How can a small binder grip a surface where a few oily side chains lie among acids, bases and exposed backbone? That is the problem posed by this site on a protein kinase domain from a bony vertebrate (Euteleostomi). The binder is a nanobody, with three variable loops, CDR1 to CDR3, set on a framework.

Target sequence: MLPIRWMPPESIMYRKFTTESDVWSLGVVLWEIFTYGKQPWYQLSNNEVIECITQGRVLQRPRTCPKEVYDLMLGCWQREPHMRLHIKEIYSLLQNLAKASPVYLDILG

Starting nanobody: QLQLVESGGGLVQAGGSMRLSCAASRNIRFALVGWHRQAPGKQRELVAKISDYEIIYADSVKGRFTISRDNTKNTVYLQMNSLKVEDTAVYYCAARLPGGREVYWGQGTQVTVSS

Backbone model:
Amino acid sequence: MLPIRWMPPESIMYRKFTTESDVWSLGVVLWEIFTYGKQPWYQLSNNEVIECITQGRVLQRPRTCPKEVYDLMLGCWQREPHMRLHIKEIYSLLQNLAKASPVYLDILG
Amino acid sequence: QLQLVESGGGLVQAGGSMRLSCAASRNIRFALVGWHRQAPGKQRELVAKISDYEIIYADSVKGRFTISRDNTKNTVYLQMNSLKVEDTAVYYCAARLPGGREVYWGQGTQVTVSS
Repeated sequence: MLPIRWMPPESIMYRKFTTESDVWSLGVVLWEIFTYGKQPWYQLSNNEVIECITQGRVLQRPRTCPKEVYDLMLGCWQREPHMRLHIKEIYSLLQNLAKASPVYLDILG
Repeated sequence: QLQLVESGGGLVQAGGSMRLSCAASRNIRFALVGWHRQAPGKQRELVAKISDYEIIYADSVKGRFTISRDNTKNTVYLQMNSLKVEDTAVYYCAARLPGGREVYWGQGTQVTVSS
């Protein structure tokens, strides 16, 4: 079984697995961290998730997730793979967040 | 809030050259800017992208196409040489500002390569 809930649309639809699809999955892992380990799309069946992702829907902001962190997740979840955040951008953004609030450092572990 | 206008498309014979322009309504110096294309019945695909971190070309266009940026004109260019019929598509410019989540797309410009 493929890890559908962590996969971007192009991986689901076309079996494309790239650096850009890894960035999408990193965004989902970050979402899991801020939900304290909830399964992505936990309210949906596998078939419903496939439709949801391919139609362009993204995971909602977790209650505990600051806006700045959710914006980073959204940047990972751009539908167009090559328009997603670069890994160096993600690193820099997370570094800045950790400096501004040490609480995120503990969460990210 | 960022508007992108593509220009320079049209009809060209195989083996010919063409330059596309993507003019931005404001400064895009640090933006990620990409050219994508979509042929009829096919998926939209990356052609080339330019950012502070890298310049990337699709394998199908390497050595023939060059992406460049003129920050004084807020414009990104796609120079297309040695054009093939397979390059026929609508070409779209897309941009994302640094750290931003929003991607802005132009309306597209048609490129038709005749044999």

Both chains are numbered sequentially, without an antibody numbering scheme. All structures and binding outcomes here are computed, not measured.

In the starting model, binder residues Leu32, His36, Ala94, Arg96 and Val103 surround target Met83, which lies in a loop. The binder's CDR3 also reaches target Asp71, Leu74 and Glu89 on nearby helices, while CDR2 and the framework meet target residues including Glu80, His82 and His86.

Each candidate makes replacements in the best nanobody so far, called the baseline, and is compared with it. The baseline changes only when a candidate is favored.

## Candidate 1: CDR1 and CDR2

What happens with Phe30→Asn and Leu32→Ala in CDR1, plus Ser51→Asp and Ile56→Val in CDR2?

Result: Computed binding goes down sharply. Of the four original residues, only Leu32 has a steady partner, target Met83. Alanine may be too short to cover that methionine, but the candidate cannot be placed reliably on the target, and any of the replacements could contribute.

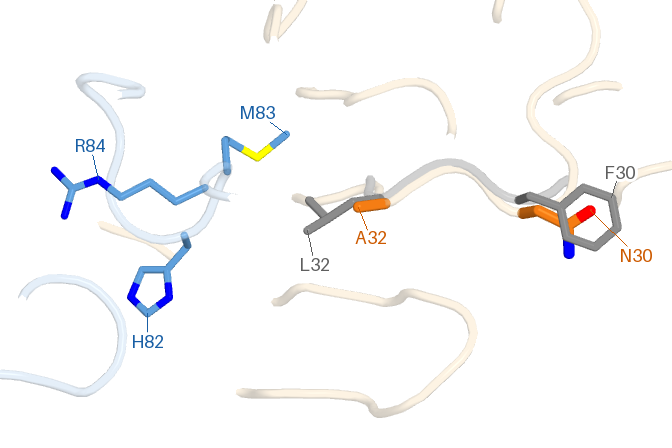
Leu32→Ala and Phe30→Asn are overlaid on the baseline pose, with old side chains gray, new ones orange, and target His82, Met83 and Arg84 blue. Here and below, any dashes link polar atoms that lie close in one sampled model; the text goes by what most predictions agree on, which may be fewer bonds.

## Candidate 2: CDR1 and CDR3

How does Leu32→Val fare alongside Arg96→His, Pro98→Asn and Gly99→Arg in CDR3?

Result: The calculation strongly disfavors this set. In the baseline, Arg96 hydrogen-bonds to the backbone of target Met83 and Arg84 and forms a salt bridge with target Glu89, which also bonds to the binder's Gly99 backbone. Histidine, shorter and mostly neutral, probably cannot take over, though no dependable pose confirms this.

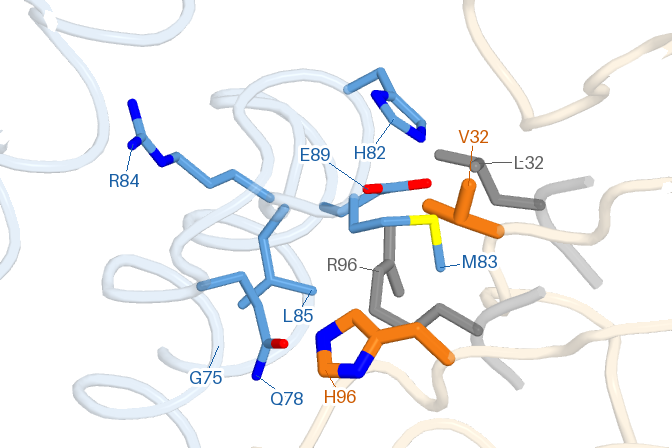
Arg96→His and Leu32→Val appear with target Met83, Arg84, Leu85 and Glu89.

## Candidate 3: Two serines

What do Arg96→Ser and Arg101→Ser do in CDR3?

Result: Computed binding falls a long way. Arg101 normally rests against target Leu74 and pairs with the charge of target Asp71. Serine has neither the reach nor the charge of arginine, so both arginines' salt bridges would go. The modelled placement is uncertain, and the two losses cannot be weighed separately.

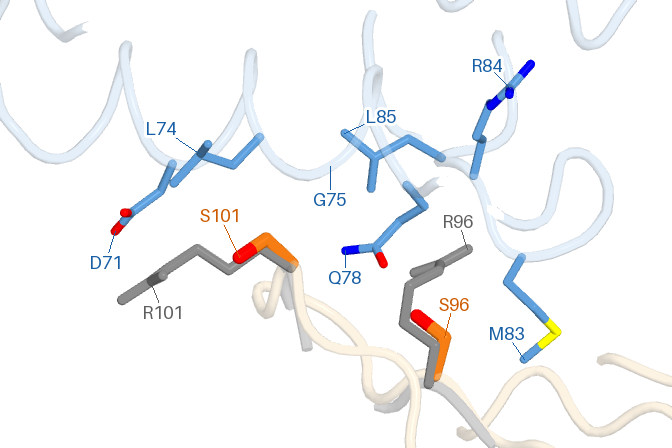
Arg96→Ser and Arg101→Ser are overlaid on the baseline pose near target Asp71, Leu74, Met83 and Arg84.

## Candidate 4: Charges in CDR2

Which way do Lys49→Thr and Glu54→Asp move the prediction?

Result: Computed binding goes down. Lys49 donates a hydrogen bond to the backbone of target His82, whereas Glu54 only grazes target His86. Threonine's shorter reach is a plausible cause, although the new complex is too uncertain to show it.

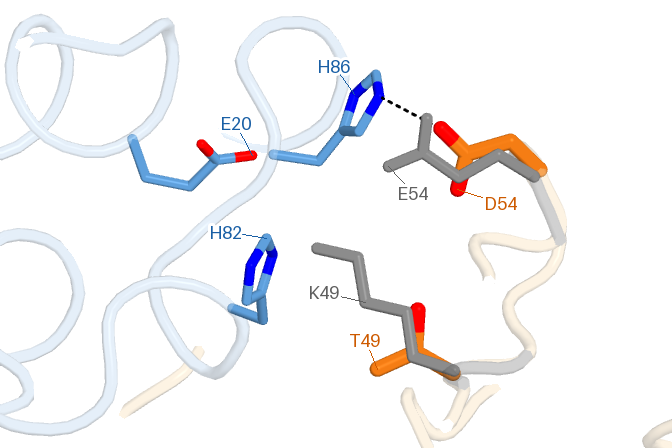
Lys49→Thr and Glu54→Asp are shown with target Glu20, His82 and His86.

## Candidate 5: Along CDR3

What follows from Arg96→Tyr, Gly99→Ala, Gly100→Val and Arg101→Lys?

Result: The combination is heavily disfavored by the calculation. Lysine keeps a positive charge, but tyrosine cannot reproduce Arg96's salt bridge to target Glu89. Replacing both glycines may also restrict how the loop bends. With no trustworthy pose, these remain inferences.

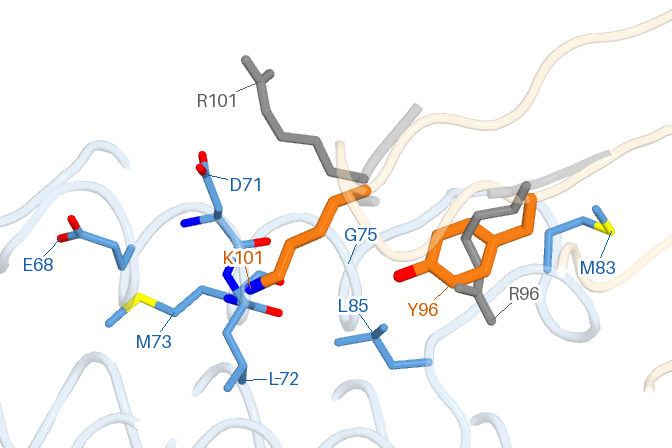
Arg101→Lys and Arg96→Tyr are laid onto the baseline pose beside target Asp71, Met83 and Leu85.

## Candidate 6: Positions 53 and 96

How does the design respond to Tyr53→Ala in CDR2 with Arg96→Gly?

Result: Computed binding drops steeply. Tyr53 lies against target His86, Lys88 and Glu89, so both replacements remove side chains that meet the same glutamate. That stretch of the target is probably left uncovered, and the model finds no convincing arrangement.

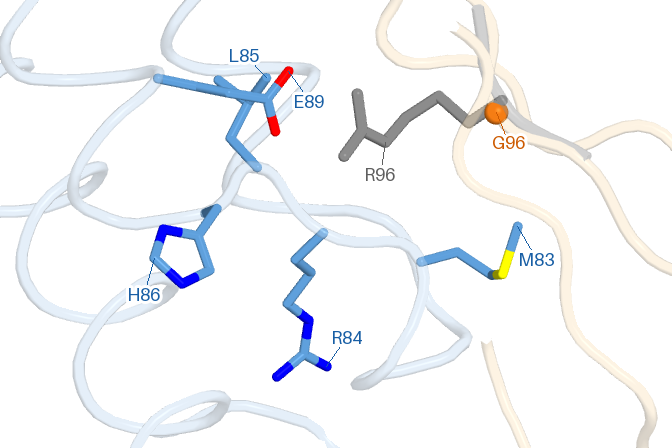
Arg96→Gly is overlaid on the baseline pose near target Met83, Arg84, His86 and Glu89.

## Candidate 7: Position 100

What does Gly100→Met do by itself in CDR3?

Result: Computed binding is essentially unchanged, so glycine stays. Either residue merely brushes target Leu85. The position has room for an oily side chain but apparently offers it little to bury itself against.

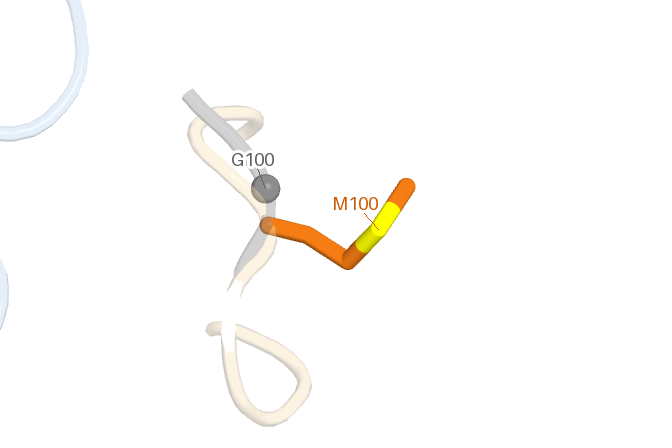
Gly100→Met is shown, with no target residue near enough to draw.

## Candidate 8: Position 101

And what about Arg101→Pro alone?

Result: Computed binding goes up, and this becomes the baseline. Proline gives up the salt bridge to target Asp71, yet still sits against target Asp71 and Leu74 and keeps the backbone hydrogen bond to target Gln78. The charge pair is therefore dispensable in the model. A compact ring may provide similar packing while steadying the loop.

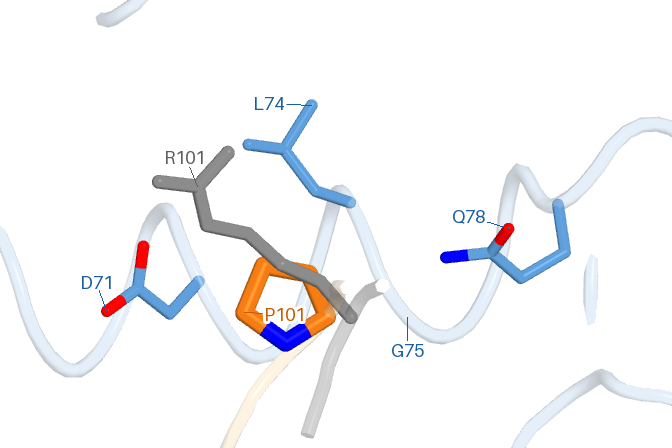
Arg101→Pro appears beside target Asp71, Leu74, Gly75 and Gln78.

## Candidate 9: Positions 29 and 101

What happens when Arg29→Ile in CDR1 accompanies Pro101→Arg?

Result: The calculation disfavors the pair. Position 29 has no lasting target contact in either form. Arg101 regains the salt bridge to target Asp71, but here it loses the packing on target Leu74 and approaches the positive target Lys67. Repulsion from that neighbour may offset the attraction.

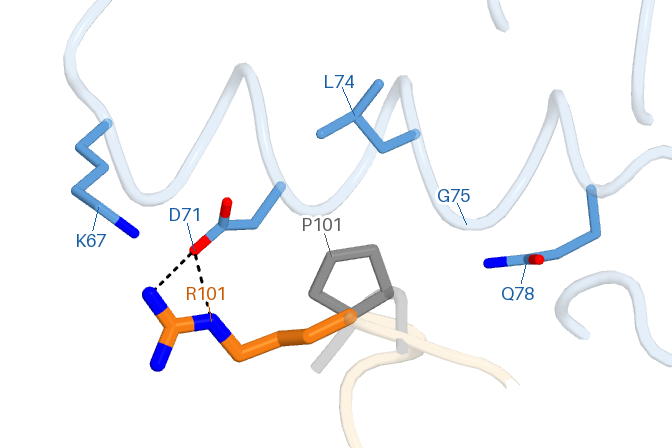
Pro101→Arg is drawn with target Lys67, Asp71, Leu74 and Gln78.

## Candidate 10: Position 96

What is the effect of Arg96→Met on its own?

Result: Computed binding goes far down, and no reliable pose remains. Methionine is long and could in principle lie against target Leu85 as arginine does. It cannot, however, donate hydrogen bonds to the target backbone or pair with target Glu89. This single replacement suggests that arginine's charged tip is what matters.

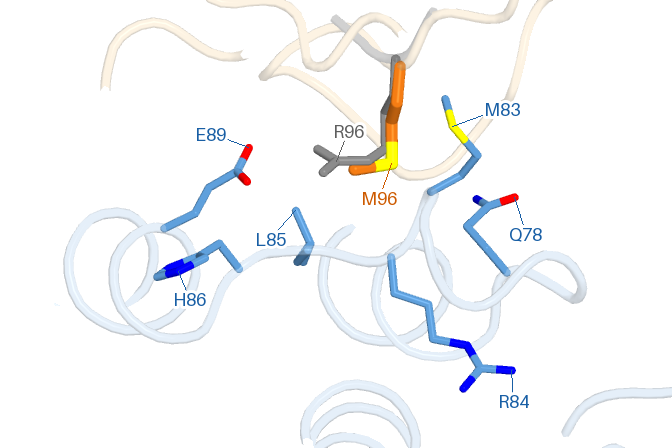
Arg96→Met is laid onto the baseline pose among target Met83, Arg84, Leu85 and Glu89.

## Candidate 11: CDR2 and CDR3

How do Ser51→Asp, Gly100→Ser, Pro101→Arg and Val103→Leu fare together?

Result: They are strongly disfavored by the calculation. Ser51 and Gly100 have no steady partners in this baseline, while Val103 fits against target Gln78 and Met83. Restoring arginine undoes a favored replacement, and leucine might crowd the methionine, but the pose is too doubtful to apportion blame.

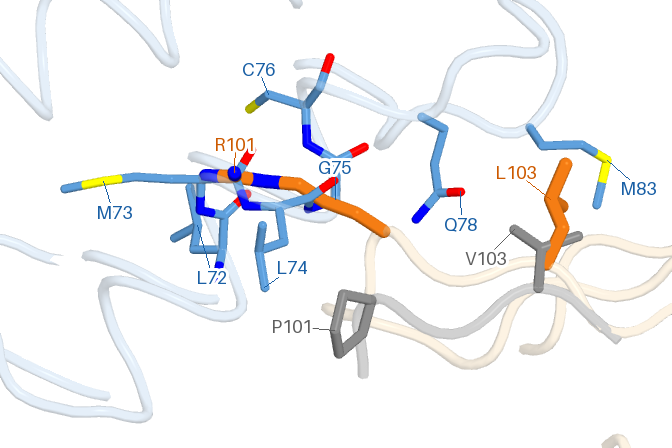
Pro101→Arg and Val103→Leu are overlaid on the baseline pose near target Leu74, Gln78 and Met83.

## Candidate 12: Either side of position 96

What comes of Ala95→Leu and Leu97→His in CDR3?

Result: The calculation favors the pair, and both enter the baseline. Position 95 only skims target Met83 before and after, while His97 gains a faint contact with target Glu89. The bond from the binder's Gly99 backbone to that glutamate, present at the start but absent from the preceding baseline, returns. The benefit may thus come through loop shape, from either replacement or both.

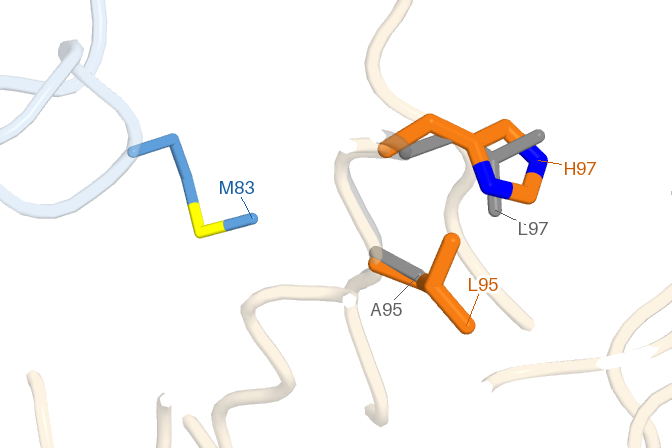
Ala95→Leu and Leu97→His are shown with target Met83.

## Candidate 13: Positions 95 and 101

Where do Leu95→Ala and Pro101→Tyr leave the design?

Result: Computed binding stays about level, and the baseline is kept. Tyrosine matches proline's contacts with target Asp71, Leu74 and Gln78, and alanine, like leucine, hardly meets target Met83. Both swaps seem tolerated, although opposing effects could be cancelling.

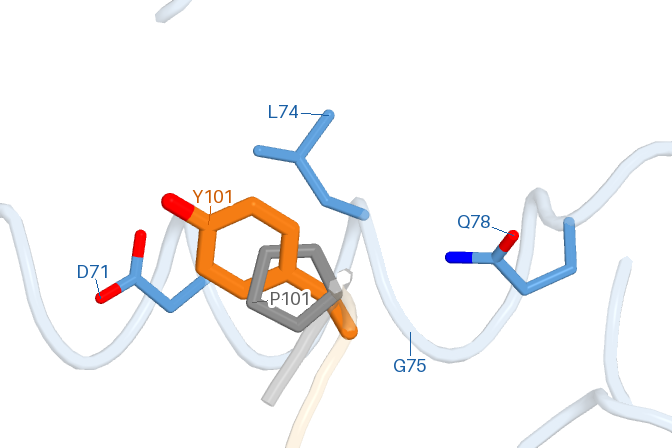
Pro101→Tyr appears with target Asp71, Leu74, Gly75 and Gln78.

## Candidate 14: Positions 32 and 101

What does the calculation make of Leu32→Met with Pro101→Asn?

Result: Computed binding goes down sharply. The contacts do not explain why: Met32 still meets target Met83, and Asn101 keeps all of proline's partners. Touching the same residues evidently need not mean fitting them equally well.

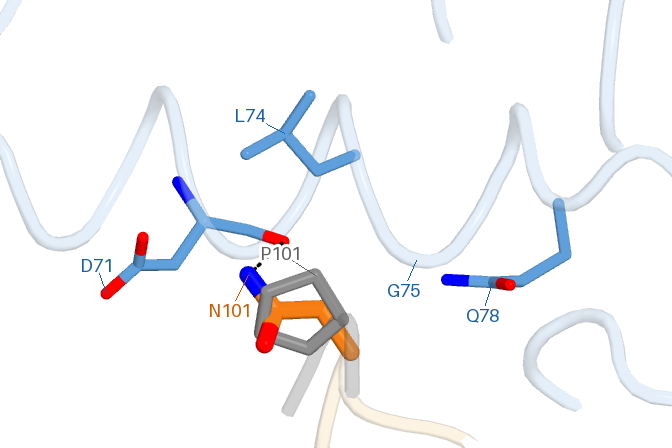
Pro101→Asn is drawn beside target Asp71, Leu74, Gly75 and Gln78.

## Candidate 15: Neighbours in CDR3

How about Pro101→Gln together with Glu102→Phe?

Result: This pair is disfavored by the calculation. Gln101 preserves the contacts with target Asp71, Leu74 and Gln78, and position 102 stays at the fringe of that same Gln78. Contacts again offer no explanation, though a looser loop or a poorly buried phenylalanine could be costly.

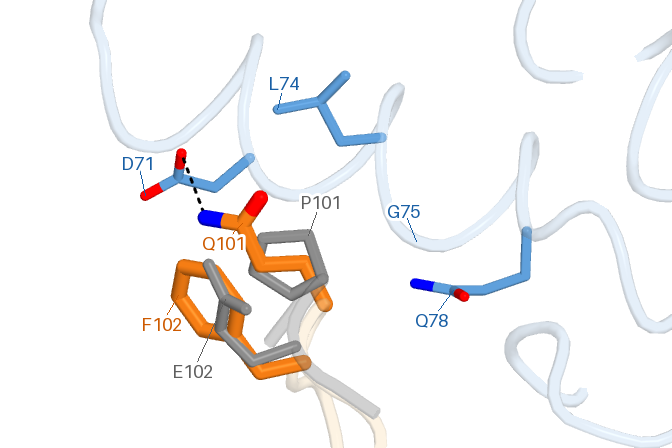
Pro101→Gln and Glu102→Phe appear near target Asp71, Leu74 and Gln78.

## Candidate 16: Swaps of like charge

What happens with Glu54→Asp and Arg96→Lys, which both preserve charge?

Result: Computed binding falls steeply, leaving no credible pose. Lysine lacks the broad, flat group with which arginine can bond to the target backbone and target Glu89 at once, so charge alone is probably insufficient. Glu54 rests on target His86 in this baseline, however, and shortening it may add to the loss.

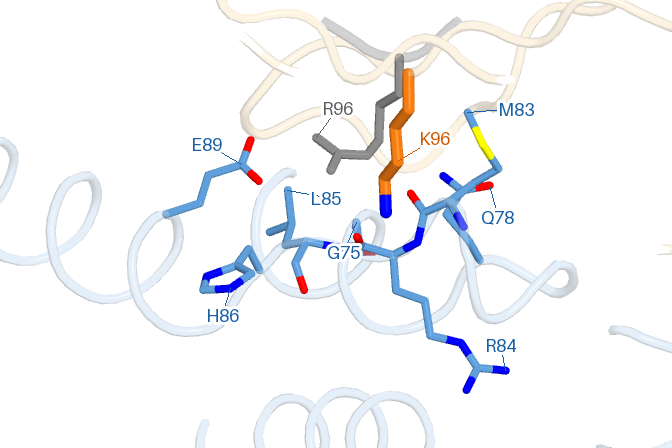
Arg96→Lys is overlaid on the baseline pose with target Met83, Arg84, Leu85 and Glu89.

## Candidate 17: Aliphatic residues in CDR3

What is the combined effect of Ala94→Val, Leu95→Ile, Gly99→Val and Pro101→Ala?

Result: The calculation heavily disfavors them. Positions 94 and 95 meet target Met83 much as before, but Val99 loses the backbone bond to target Glu89, and Ala101 no longer packs against target Asp71. A hydrogen bond gained between binder His36 and target Glu80 does not compensate. Branched valine may resist a turn that glycine allows.

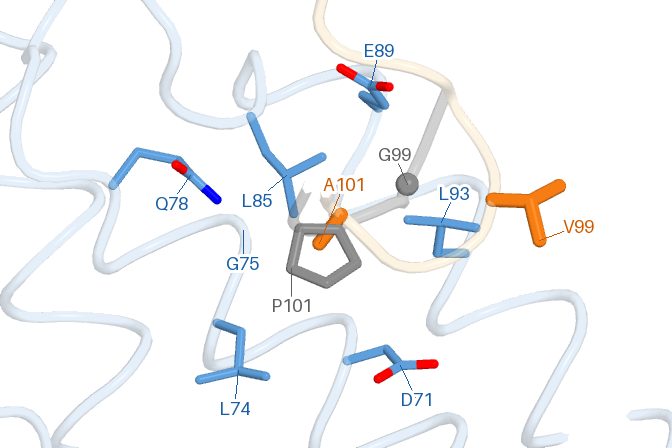
Pro101→Ala and Gly99→Val are shown with target Asp71, Leu74, Leu85 and Glu89.

## Candidate 18: Pairs in two loops

What if Phe30→His and Leu32→Val are combined with Leu95→Ala and Pro101→Tyr?

Result: Computed binding goes up, and all four are carried forward. Val32 keeps the contact with target Met83, Tyr101 keeps proline's partners, Ala95 stays marginal, and position 30 still has no steady contact. Since the CDR3 pair was neutral in candidate 13, the gain points to the CDR1 pair in this setting. The contacts reveal neither which member matters nor why.

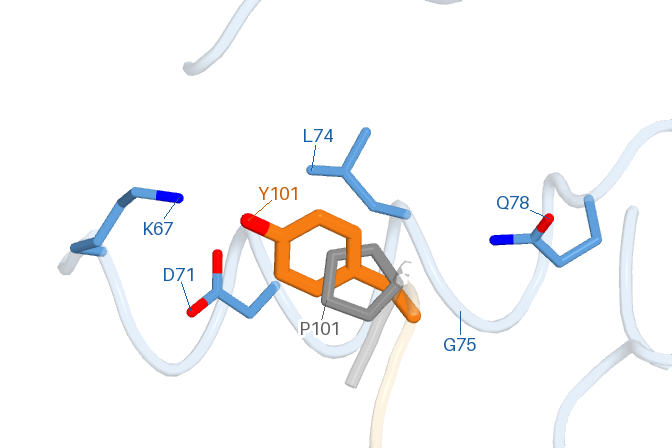
Pro101→Tyr is drawn with target Lys67, Asp71, Leu74 and Gln78.

## Candidate 19: Aromatic swaps

How do Tyr53→Trp and Tyr101→His compare with the baseline?

Result: Computed binding is about the same, and neither is adopted. Trp53 covers target His86, Lys88 and Glu89 as tyrosine does, and His101 retains the contacts with target Asp71, Leu74 and Gln78. Both sites appear to accept more than one kind of ring.

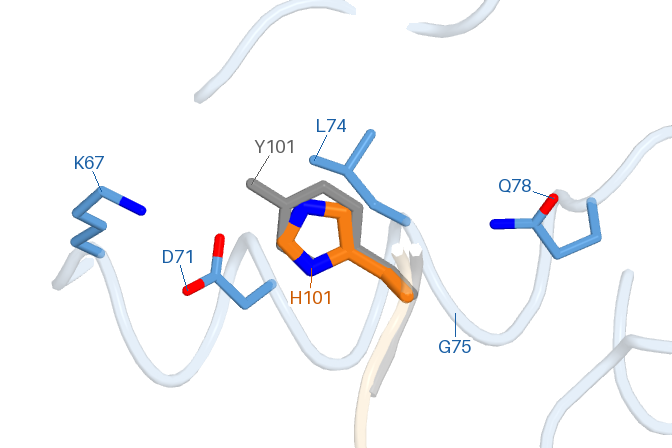
Tyr101→His appears beside target Lys67, Asp71, Leu74 and Gln78.

## What the predictions favor

The best design in the series is candidate 18: QLQLVESGGGLVQAGGSMRLSCAASRNIRHAVVGWHRQAPGKQRELVAKISDYEIIYADSVKGRFTISRDNTKNTVYLQMNSLKVEDTAVYYCAARHPGGYEVYWGQGTQVTVSS

It differs from the start by Phe30→His, Leu32→Val, Leu97→His and Arg101→Tyr. Its computed binding is far higher, and its interface is predicted with confidence.

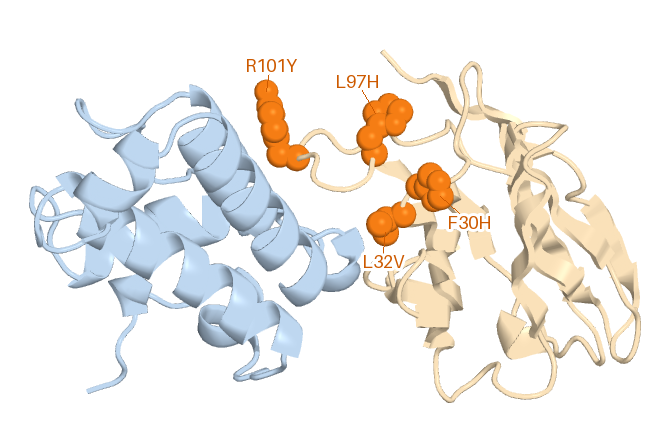
The whole final complex shows the target in pale blue and the binder in pale orange, with side chains that differ from the start as orange spheres.

Above all, the predictions favor arginine at binder position 96, where one side chain bonds to the backbone of target Met83 and Arg84, lies along target Leu85 and pairs with target Glu89. Every candidate that replaces it is strongly disfavored, though only methionine is tested alone. Around target Met83, the favored design places modest hydrophobic side chains: Val32, Ala94 and Val103.

At binder position 101, the calculation favors a ring, whether proline, tyrosine or histidine, against target Asp71 and Leu74, with the backbone bonded to target Gln78. Binder position 53 suits a large aromatic residue. Gly99 and Lys49 appear worth keeping for their hydrogen bonds, on the evidence of combined replacements. The framework's His36, Gln43 and Leu46 meet target Glu80, Tyr14 and His82 respectively, but are never varied.

The predictions argue against treating lysine as a stand-in for the binder's Arg96, stripping away side chains that cover the target, or adding bulk at position 99. They also disfavor arginine at position 101, where a tempting salt bridge lies close to a positive charge on the target.